The starting design was a nanobody that sat against a helical stretch of its target, a DUF1330 domain-containing protein from the Terrabacteria group. All structures and binding effects described here were computed, and none was measured. Residues are numbered sequentially along each chain, without an antibody numbering scheme.

Target: MALAIVTWDLPPQEKMEAYNEQARTEWIPAVVRQPGVKEFRGLRNAFHASPHVMSITEYDSLASALKFIETEDFARVMEGLRAAGCTNITVQLWDVSPVIPEPIRPGG

Starting nanobody: QVQLQESGGGLVQAGGSLRLSCTTSGLTSNIPEVSWFRQAPGEEREFVGAISLKDGSTDYADSVKGRFTISRDNAKNTFYLQMNSLKTEDTAVYYCAALYISTSESEPSYFYWGQGTQVTVSS

Co-folded model of the target and the binder:
């Protein structure tokens, strides 16, 4: 398991309709169709501060995550965010902790 | 409720052609594309190509570009994958899929999958 975490600030309000349309029709499909993607989720900053948005993609392996971030599809999504007016775009890739190799679930 | 069913798989000689069909029902405006995936034994499911339900544009994995073509017949609610110049590495179970993207925070987004159809390319 590995996680790709992308954060950014939303575009100005006048660009929000086009941004939402591109996310639904271009960006989200491009991510979730990639080999090894197990789950994709979006989050908003509860304090309404920068970063405004966090997306989290769970991969079956670090190798799968590395393959995707090196693709033209990934580059196109990153440029799409910038062209739509998003700012402060960051990408992080996280591997499993050697201390906690499996998730801990208090209820089971 | 979205349903998809693939057909048209079979055994074909390398260099040959096959056309797969995906019959759909229940597609809604929250589904931006229909796509094809494939899975060979012991491998992860991989993207083959997609067609946008918005404007009909297509996108393909590098491994199939120029050989595979996706098309749509709106009258029959059917999508096709035309596979030409088939290679032994194209052998897999082929799936069609529809991605439902909710516009509501209380409603989940997820893939609908067909059952798959086997394509076997012999040398």
């Amino acid at each position: 398991m590995a996680l790709a975490i992308v954060t950014w600030d939303l575009p100005p309000q006048e660009k929000m309709e086009a941004y939402n349309e591109q996310a639904r029709t271009e960006w989200i499909p491009a991510v979730v169709r990639q080999p090894g993607v197990k789950e994709f989720r979006g989050l908003r900053n509860a304090f309404h501060a920068s970063p405004h948005v966090m997306s989290i993609t769970e991969y079956d392996s670090l190798a799968s995550a590395l393959k995707f971030i090196e693709t033209e599809d990934f580059a196109r999504v990153m440029e799409g965010l910038r062209a739509a007016g998003c700012t402060n775009i960051t990408v992080q890739l996280w591997d499993v902790s050697p201390v906690i190799p499996e998730p801990i679930r208090p209820g089971g | 409720q979205v349903q998809l069913q693939e057909s048209g798989g079979g055994l074909v000689q390398a260099g040959g052609s096959l056309r797969l069909s995906c019959t759909t029902s229940g597609l809604t405006s929250n589904i931006p594309e229909v796509s094809w995936f494939r899975q060979a034994p012991g491998e992860e499911r991989e993207f083959v190509g997609a067609i946008s339900l918005k404007d009909g544009s297509t996108d393909y994995a590098d491994s199939v570009k120029g050989r595979f073509t996706i098309s749509r017949d709106n009258a029959k609610n059917t999508f096709y994958l035309q596979m030409n110049s088939l290679k032994t590495e194209d052998t897999a179970v082929y799936y069609c899929a529809a991605l439902y993207i909710s516009t509501s925070e209380s409603e989940p987004s997820y893939f609908y999958w067909g059952q798959g159809t086997q394509v076997t390319v012999s040398s």

The nanobody's CDR3 supplied a hydrophobic surface, with L99 against target P29 and V32, I101 against target R24, I28 and P29, and F111 against target V32. In CDR1, P32 rested on target T25, while E33 touched target P29 and formed a salt bridge with target R33. Framework residues F37 and F47 also leaned on that arginine. CDR2 added salt bridges from K54 to target E21 and from D59 to target R33 and R76. Like charges lay close together where nanobody E44 approached target D60 and nanobody D59 approached target D73.

## Mutant 1: K54->I/L99->R

With K54->I/L99->R, predicted binding was weaker than for the starting design, which remained the running best. The mutant could not be placed on the target with confidence. Isoleucine could not keep the CDR2 salt bridge to target E21, and arginine brought a charge to where leucine had covered the nonpolar target P29 and V32. Either change could have been responsible.

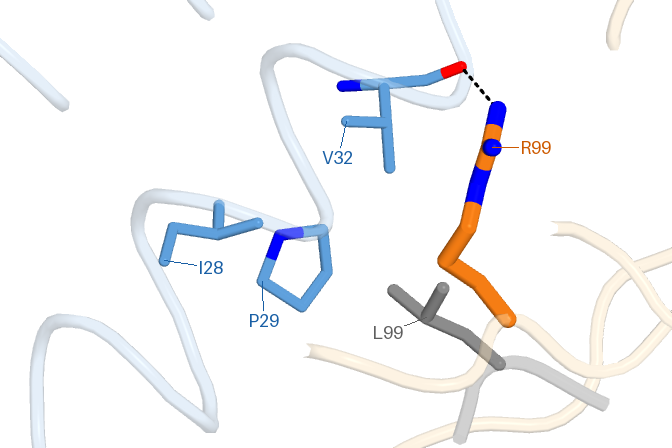
L99->R is shown near target I28, P29 and V32, with the old side chain gray, the new one orange and target residues blue. Here and below, any dashes link polar atoms that lie close in one sampled model; the discussion ignores those that don't recur across predictions.

## Mutant 2: A50->L

The modelled interface deteriorated with A50->L, and the replacement was dropped. This CDR2 alanine had only grazed target R33, and leucine left no reliable binding pose. Nanobody F37, F47, E33 and D59 already surrounded that arginine, so there may have been little room for a larger side chain.

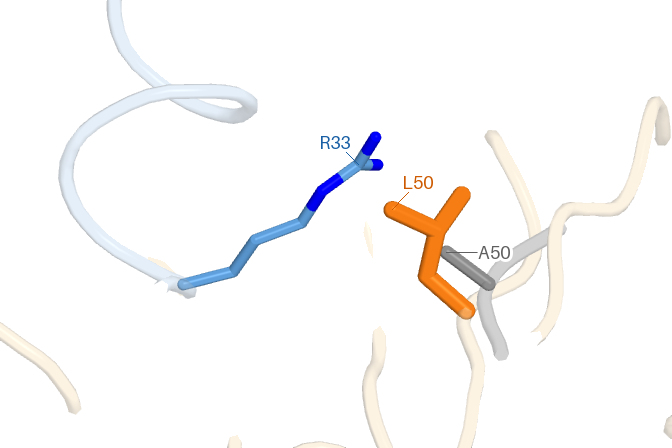
A50->L is shown beside target R33.

## Mutant 3: F111->L

F111->L left predicted binding about the same, and the running best kept phenylalanine. The ring had rested on target V32, whereas leucine made no lasting contact, and nanobody I101 also lost touch with target P29. These contacts were apparently dispensable here, at least with a sizeable hydrophobic residue still at position 111.

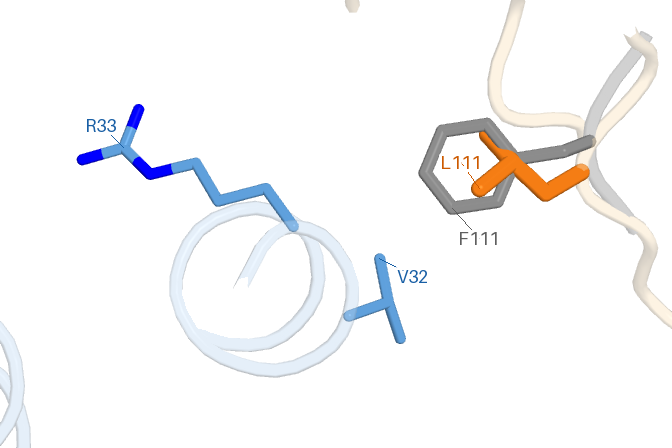
F111->L is shown with target V32 and R33.

## Mutant 4: I101->K

For I101->K, predicted binding was weaker, so isoleucine stayed. It had lain against target R24, I28 and P29, but the lysine mutant had no dependable pose. A positive charge was probably ill suited to a largely nonpolar patch bordered by an arginine.

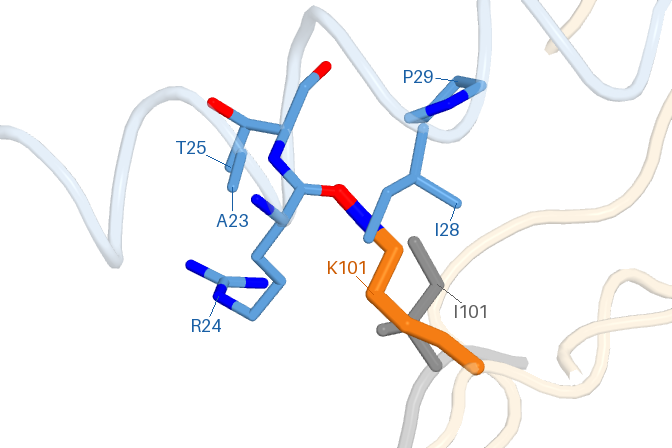
I101->K is shown near target R24, T25, I28 and P29.

## Mutant 5: I101->L

I101->L improved the modelled interface and became the running best. Leucine kept the packing against target R24 and I28, gave up target P29, and made a backbone hydrogen bond to R24. Meanwhile, nanobody P32 gained contact with target P29. Leucine is as hydrophobic as isoleucine but branches farther from the backbone, which may have let the loop settle more comfortably on the helix.

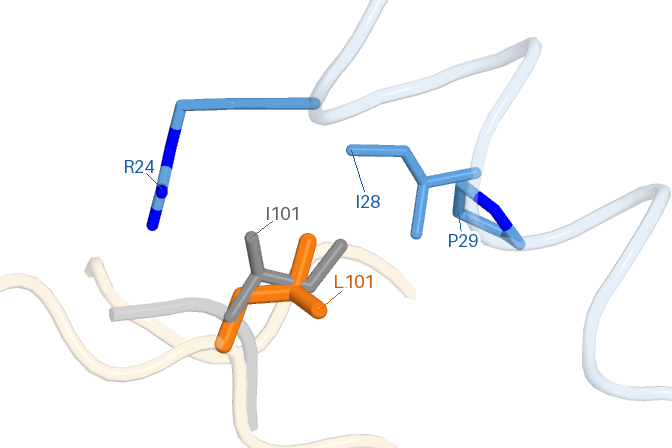
I101->L is shown with target R24, I28 and P29.

## Mutant 6: F111->E

Predicted binding became much weaker with F111->E, which was discarded. Phenylalanine's packing on target V32 gave way to an uncertain pose. Since leucine had been tolerated without that contact, the likelier problem was a carboxylate in hydrophobic surroundings, even with target R33 nearby.

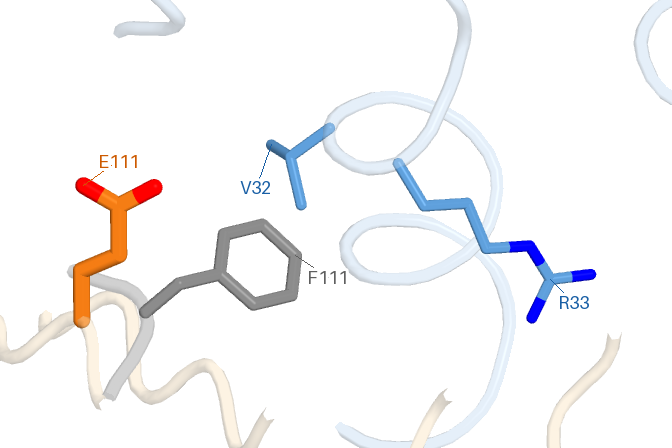
F111->E is shown near target V32 and R33, with the mutant laid onto the earlier design's pose.

## Mutant 7: L101->E

With L101->E, the modelled interface deteriorated sharply, and leucine was retained. In place of the hydrogen bond to target R24 and the packing on R24 and I28, there was no credible docked arrangement. Glutamate might in principle have paired with the arginine, but both charges had now fared poorly here. The site seemed to favor nonpolar contact with I28 and the hydrocarbon part of R24.

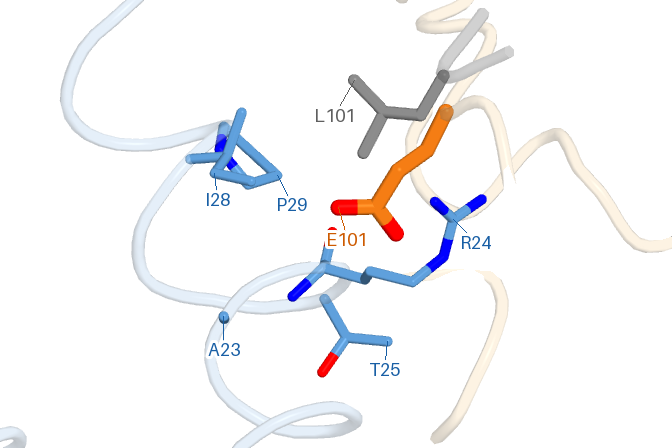
L101->E is shown near target R24, I28 and P29, with the mutant superimposed on the earlier design's pose.

## Mutant 8: S102->N

S102->N gave weaker predicted binding and was not kept. This CDR3 serine had brushed target R24, while asparagine made no consistent contact. Elsewhere, nanobody S29 gained a backbone hydrogen bond to target R24, and nanobody P32 lost target P29. The loops may have shifted, but these small changes did not clearly explain the result.

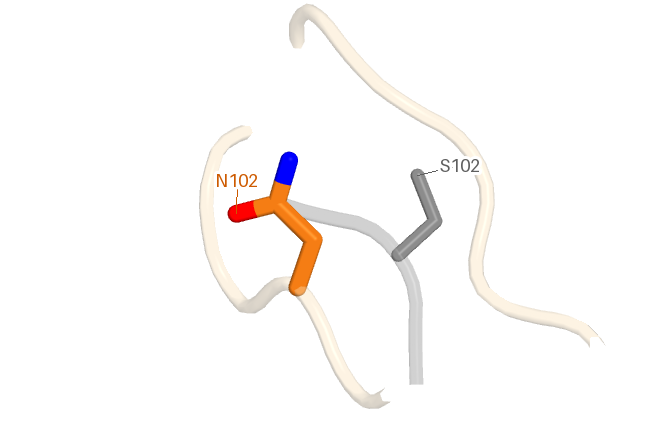
S102->N is shown, with no target residue close enough to be drawn.

## Mutant 9: E33->I

The modelled interface deteriorated greatly with E33->I, leaving the running best unchanged. Glutamate had touched target P29 and paired with target R33, and with isoleucine the pose became unreliable. A branched hydrophobic group probably suited the neighborhood of that positive charge less well than an acid did, though this did not show that the salt bridge itself was required.

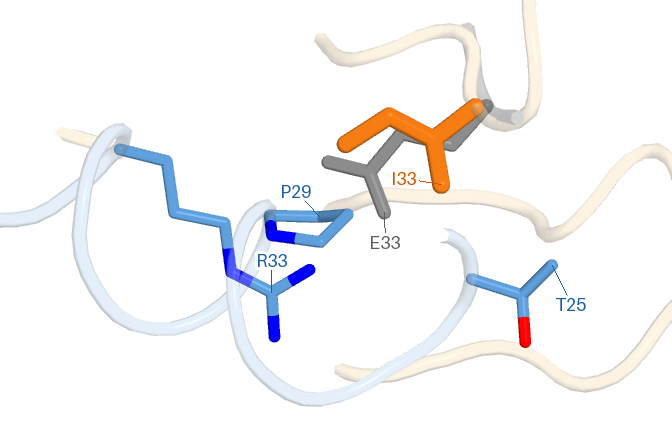
E33->I is shown near target T25, P29 and R33, with the mutant laid onto the earlier design's pose.

## Mutant 10: L99->D/L101->M

For L99->D/L101->M, predicted binding was far weaker, and both leucines stayed. Between them they had covered target R24, I28, P29 and V32, but the mutant found no convincing pose. Burying aspartate against proline and valine would be costly, making it the more natural suspect. Methionine was not tried alone, however, so its share was unknown.

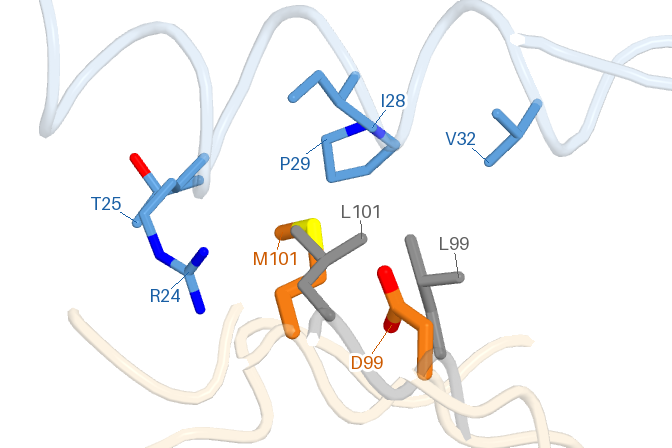
L99->D/L101->M is shown near target R24, I28, P29 and V32, with the mutant overlaid on the earlier design's pose.

## Mutant 11: P32->I/E33->D

P32->I/E33->D improved the modelled interface greatly and became the running best. In CDR1, proline had rested on target T25 and P29, whereas isoleucine packed against target R24. The shorter aspartate only skimmed target P29 and lacked glutamate's salt bridge to target R33. Nanobody K54 also lost a contact with target T25.

A gain alongside so much lost contact was not readily explained. Removing proline may have freed the backbone to fit better while aspartate preserved the negative charge, but neither replacement could be credited separately.

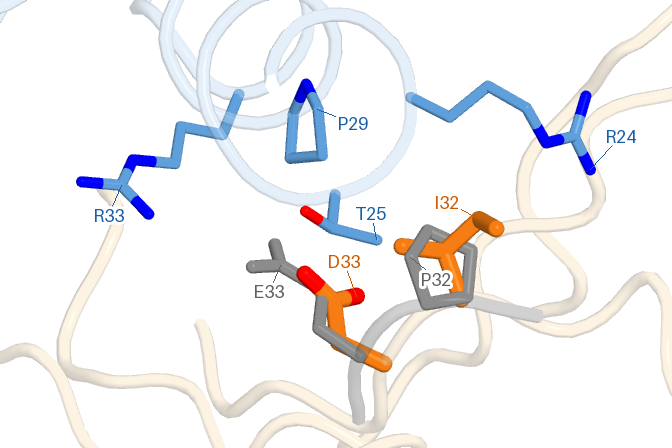
P32->I/E33->D is shown with target R24, T25, P29 and R33.

## Mutant 12: Y110->Q

With Y110->Q, predicted binding was stronger, and the replacement joined the running best. Neither tyrosine nor glutamine at this CDR3 position made a persistent contact with the target, so the contacts offered no explanation. An indirect effect on the loop's shape was one possibility.

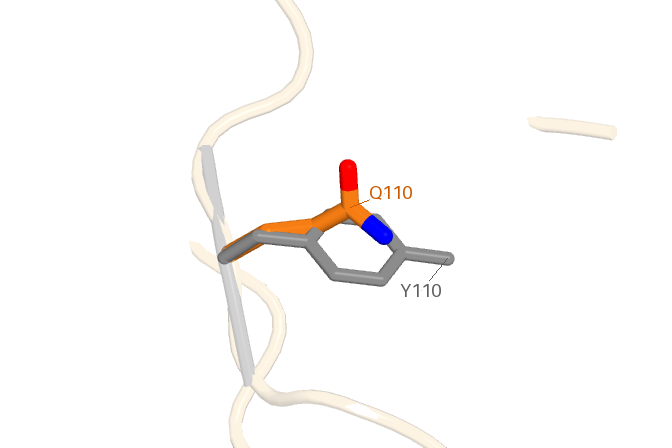
Y110->Q is shown, with no target residue near enough to appear.

## Mutant 13: L101->G

L101->G made predicted binding much weaker and was set aside. Leucine had held against target R24 and I28, while the glycine mutant had no well-defined pose. Glycine can still form backbone hydrogen bonds, so the loss probably reflected the missing hydrophobic side chain, a more flexible loop, or both.

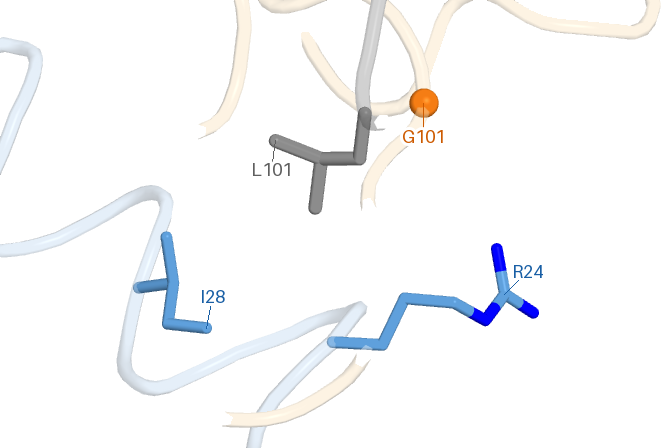
L101->G is shown beside target R24 and I28.

## Mutant 14: L101->I/F111->M

The modelled interface deteriorated with L101->I/F111->M, and neither replacement was kept. Isoleucine preserved the packing on target R24 and I28 and the backbone hydrogen bond to R24, so that bond was not unique to leucine. Phenylalanine by now lay against both target V32 and R33, whereas methionine only grazed V32. In CDR2, K54 lost its packing on target E21 and D59 its salt bridge to target R76. Isoleucine had already trailed leucine at position 101, so methionine could not be blamed alone.

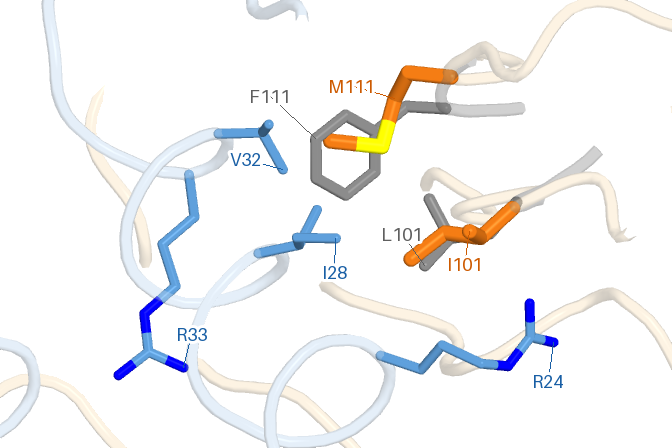
L101->I/F111->M is shown with target R24, I28, V32 and R33.

## Mutant 15: L101->I/F111->A

Predicted binding was far weaker for L101->I/F111->A, and the running best stood. No trustworthy pose remained to replace the contacts with target R24, I28, V32 and R33. This mutant differed from the previous one only by alanine in place of methionine, so the larger drop suggested that position 111 needed hydrophobic bulk, perhaps partly to support CDR3 itself.

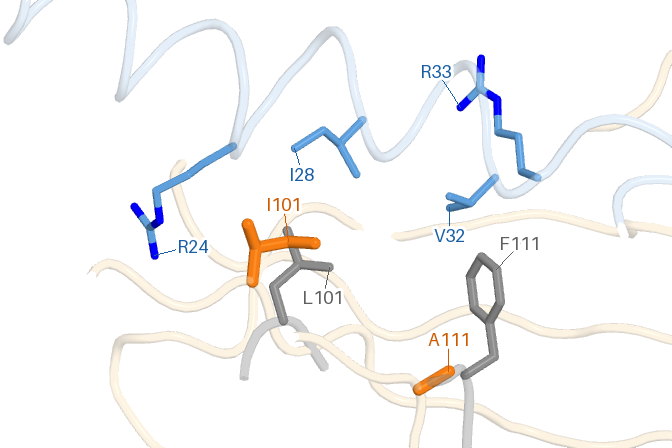
L101->I/F111->A is shown near target R24, I28, V32 and R33.

## Mutant 16: L99->F

With L99->F, the modelled interface deteriorated, so leucine remained. Phenylalanine kept the contacts with target P29 and V32 and reached target I28 as well. Touching more of the helix did not amount to a better fit, possibly because the rigid ring crowded its neighbors.

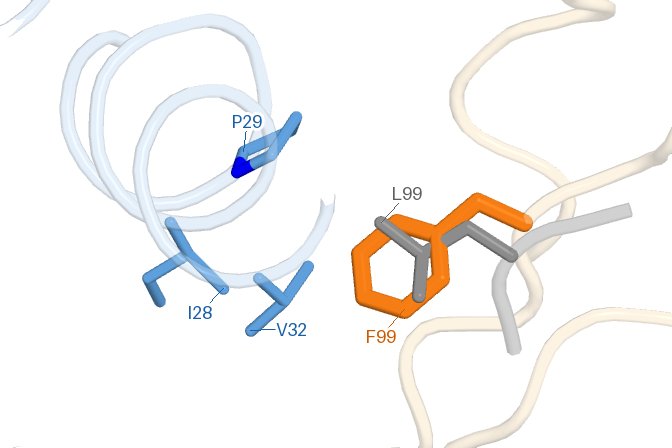
L99->F is shown with target I28, P29 and V32.

## Mutant 17: I32->R/F111->R

I32->R/F111->R gave much weaker predicted binding and was not carried forward. Nanobody I32 had packed on target R24, and F111 on target V32 and R33, but the mutant could not be positioned reliably. Each replacement put a positive charge near a target arginine. Repulsion and lost hydrophobic packing were both plausible, and the two sites' contributions could not be separated.

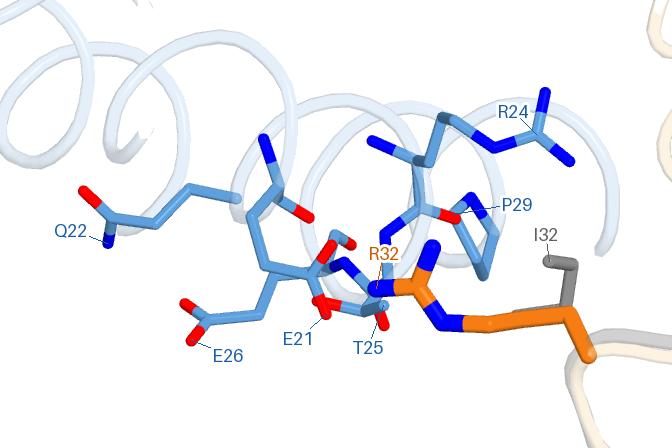
I32->R is shown near target E21, R24, T25 and P29, with the mutant laid onto the earlier design's pose.

## Mutant 18: I32->P/D33->E

For I32->P/D33->E, predicted binding was weaker, and the running best was retained. This restored the original CDR1, with proline on target T25 and P29 in place of isoleucine on target R24. Glutamate regained its packing on target P29 and its salt bridge to target R33. The isoleucine and aspartate pair was thus favored again, now with Q110 present, despite lacking that salt bridge.

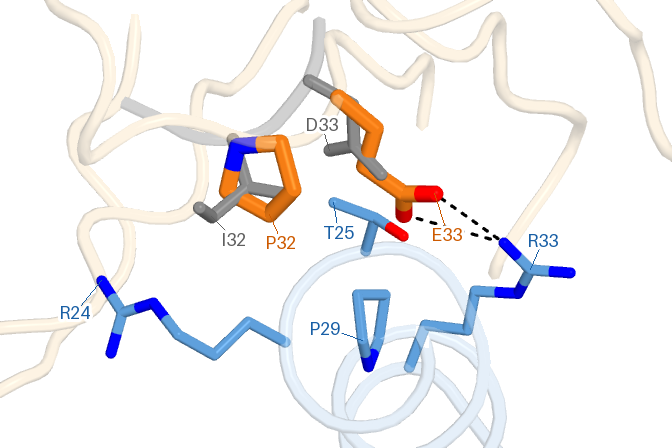
I32->P/D33->E is shown with target R24, T25, P29 and R33.

## The overall best

The best design was mutant 12, which carried P32->I/E33->D/I101->L/Y110->Q. Its predicted binding was much stronger than that of the starting design, and its interface was modelled with confidence.

Final nanobody: QVQLQESGGGLVQAGGSLRLSCTTSGLTSNIIDVSWFRQAPGEEREFVGAISLKDGSTDYADSVKGRFTISRDNAKNTFYLQMNSLKTEDTAVYYCAALYLSTSESEPSQFYWGQGTQVTVSS

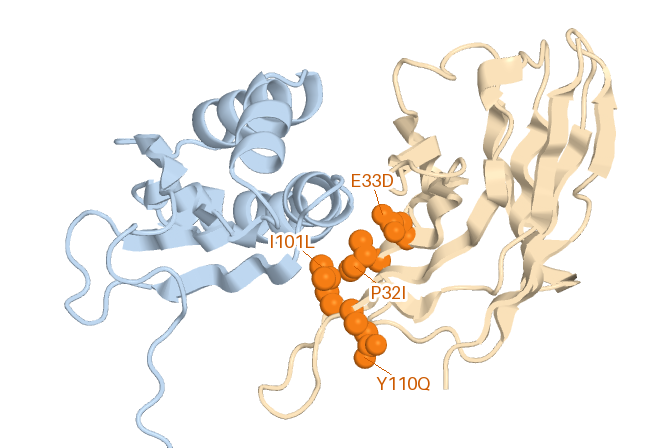
The whole final complex is shown with the target pale blue, the nanobody pale orange and the side chains that differ from the start as orange spheres.

## What this target wants from a binder

The predictions favored hydrophobic side chains of the right size along the target helix from R24 to R33. Leucine did best at nanobody position 99, over target P29 and V32, and at 101, over target R24 and I28. Position 111 suited a large nonpolar residue, with phenylalanine retained and leucine comparable in the starting design. In CDR1, the predictions preferred I32 against target R24 together with the short acid D33. They also preferred Q110 to tyrosine, for no reason visible in the contacts.

Around this core, nanobody F37 and F47 packed on target R33, K54 paired with target E21, and D59 paired with target R33 and R76. Nanobody E44 touched target P35 and hydrogen-bonded to the backbone of target G36. None of these residues was varied alone, so their individual worth remained unknown.

The predictions argued against charges at nanobody positions 101 and 111, and probably at 99, where they were tried only in combination. They also disfavored glycine at 101, alanine at 111, isoleucine at 33, and the larger side chains tried at 50, 99 and 102. An extra contact or salt bridge was not enough by itself to make predicted binding stronger.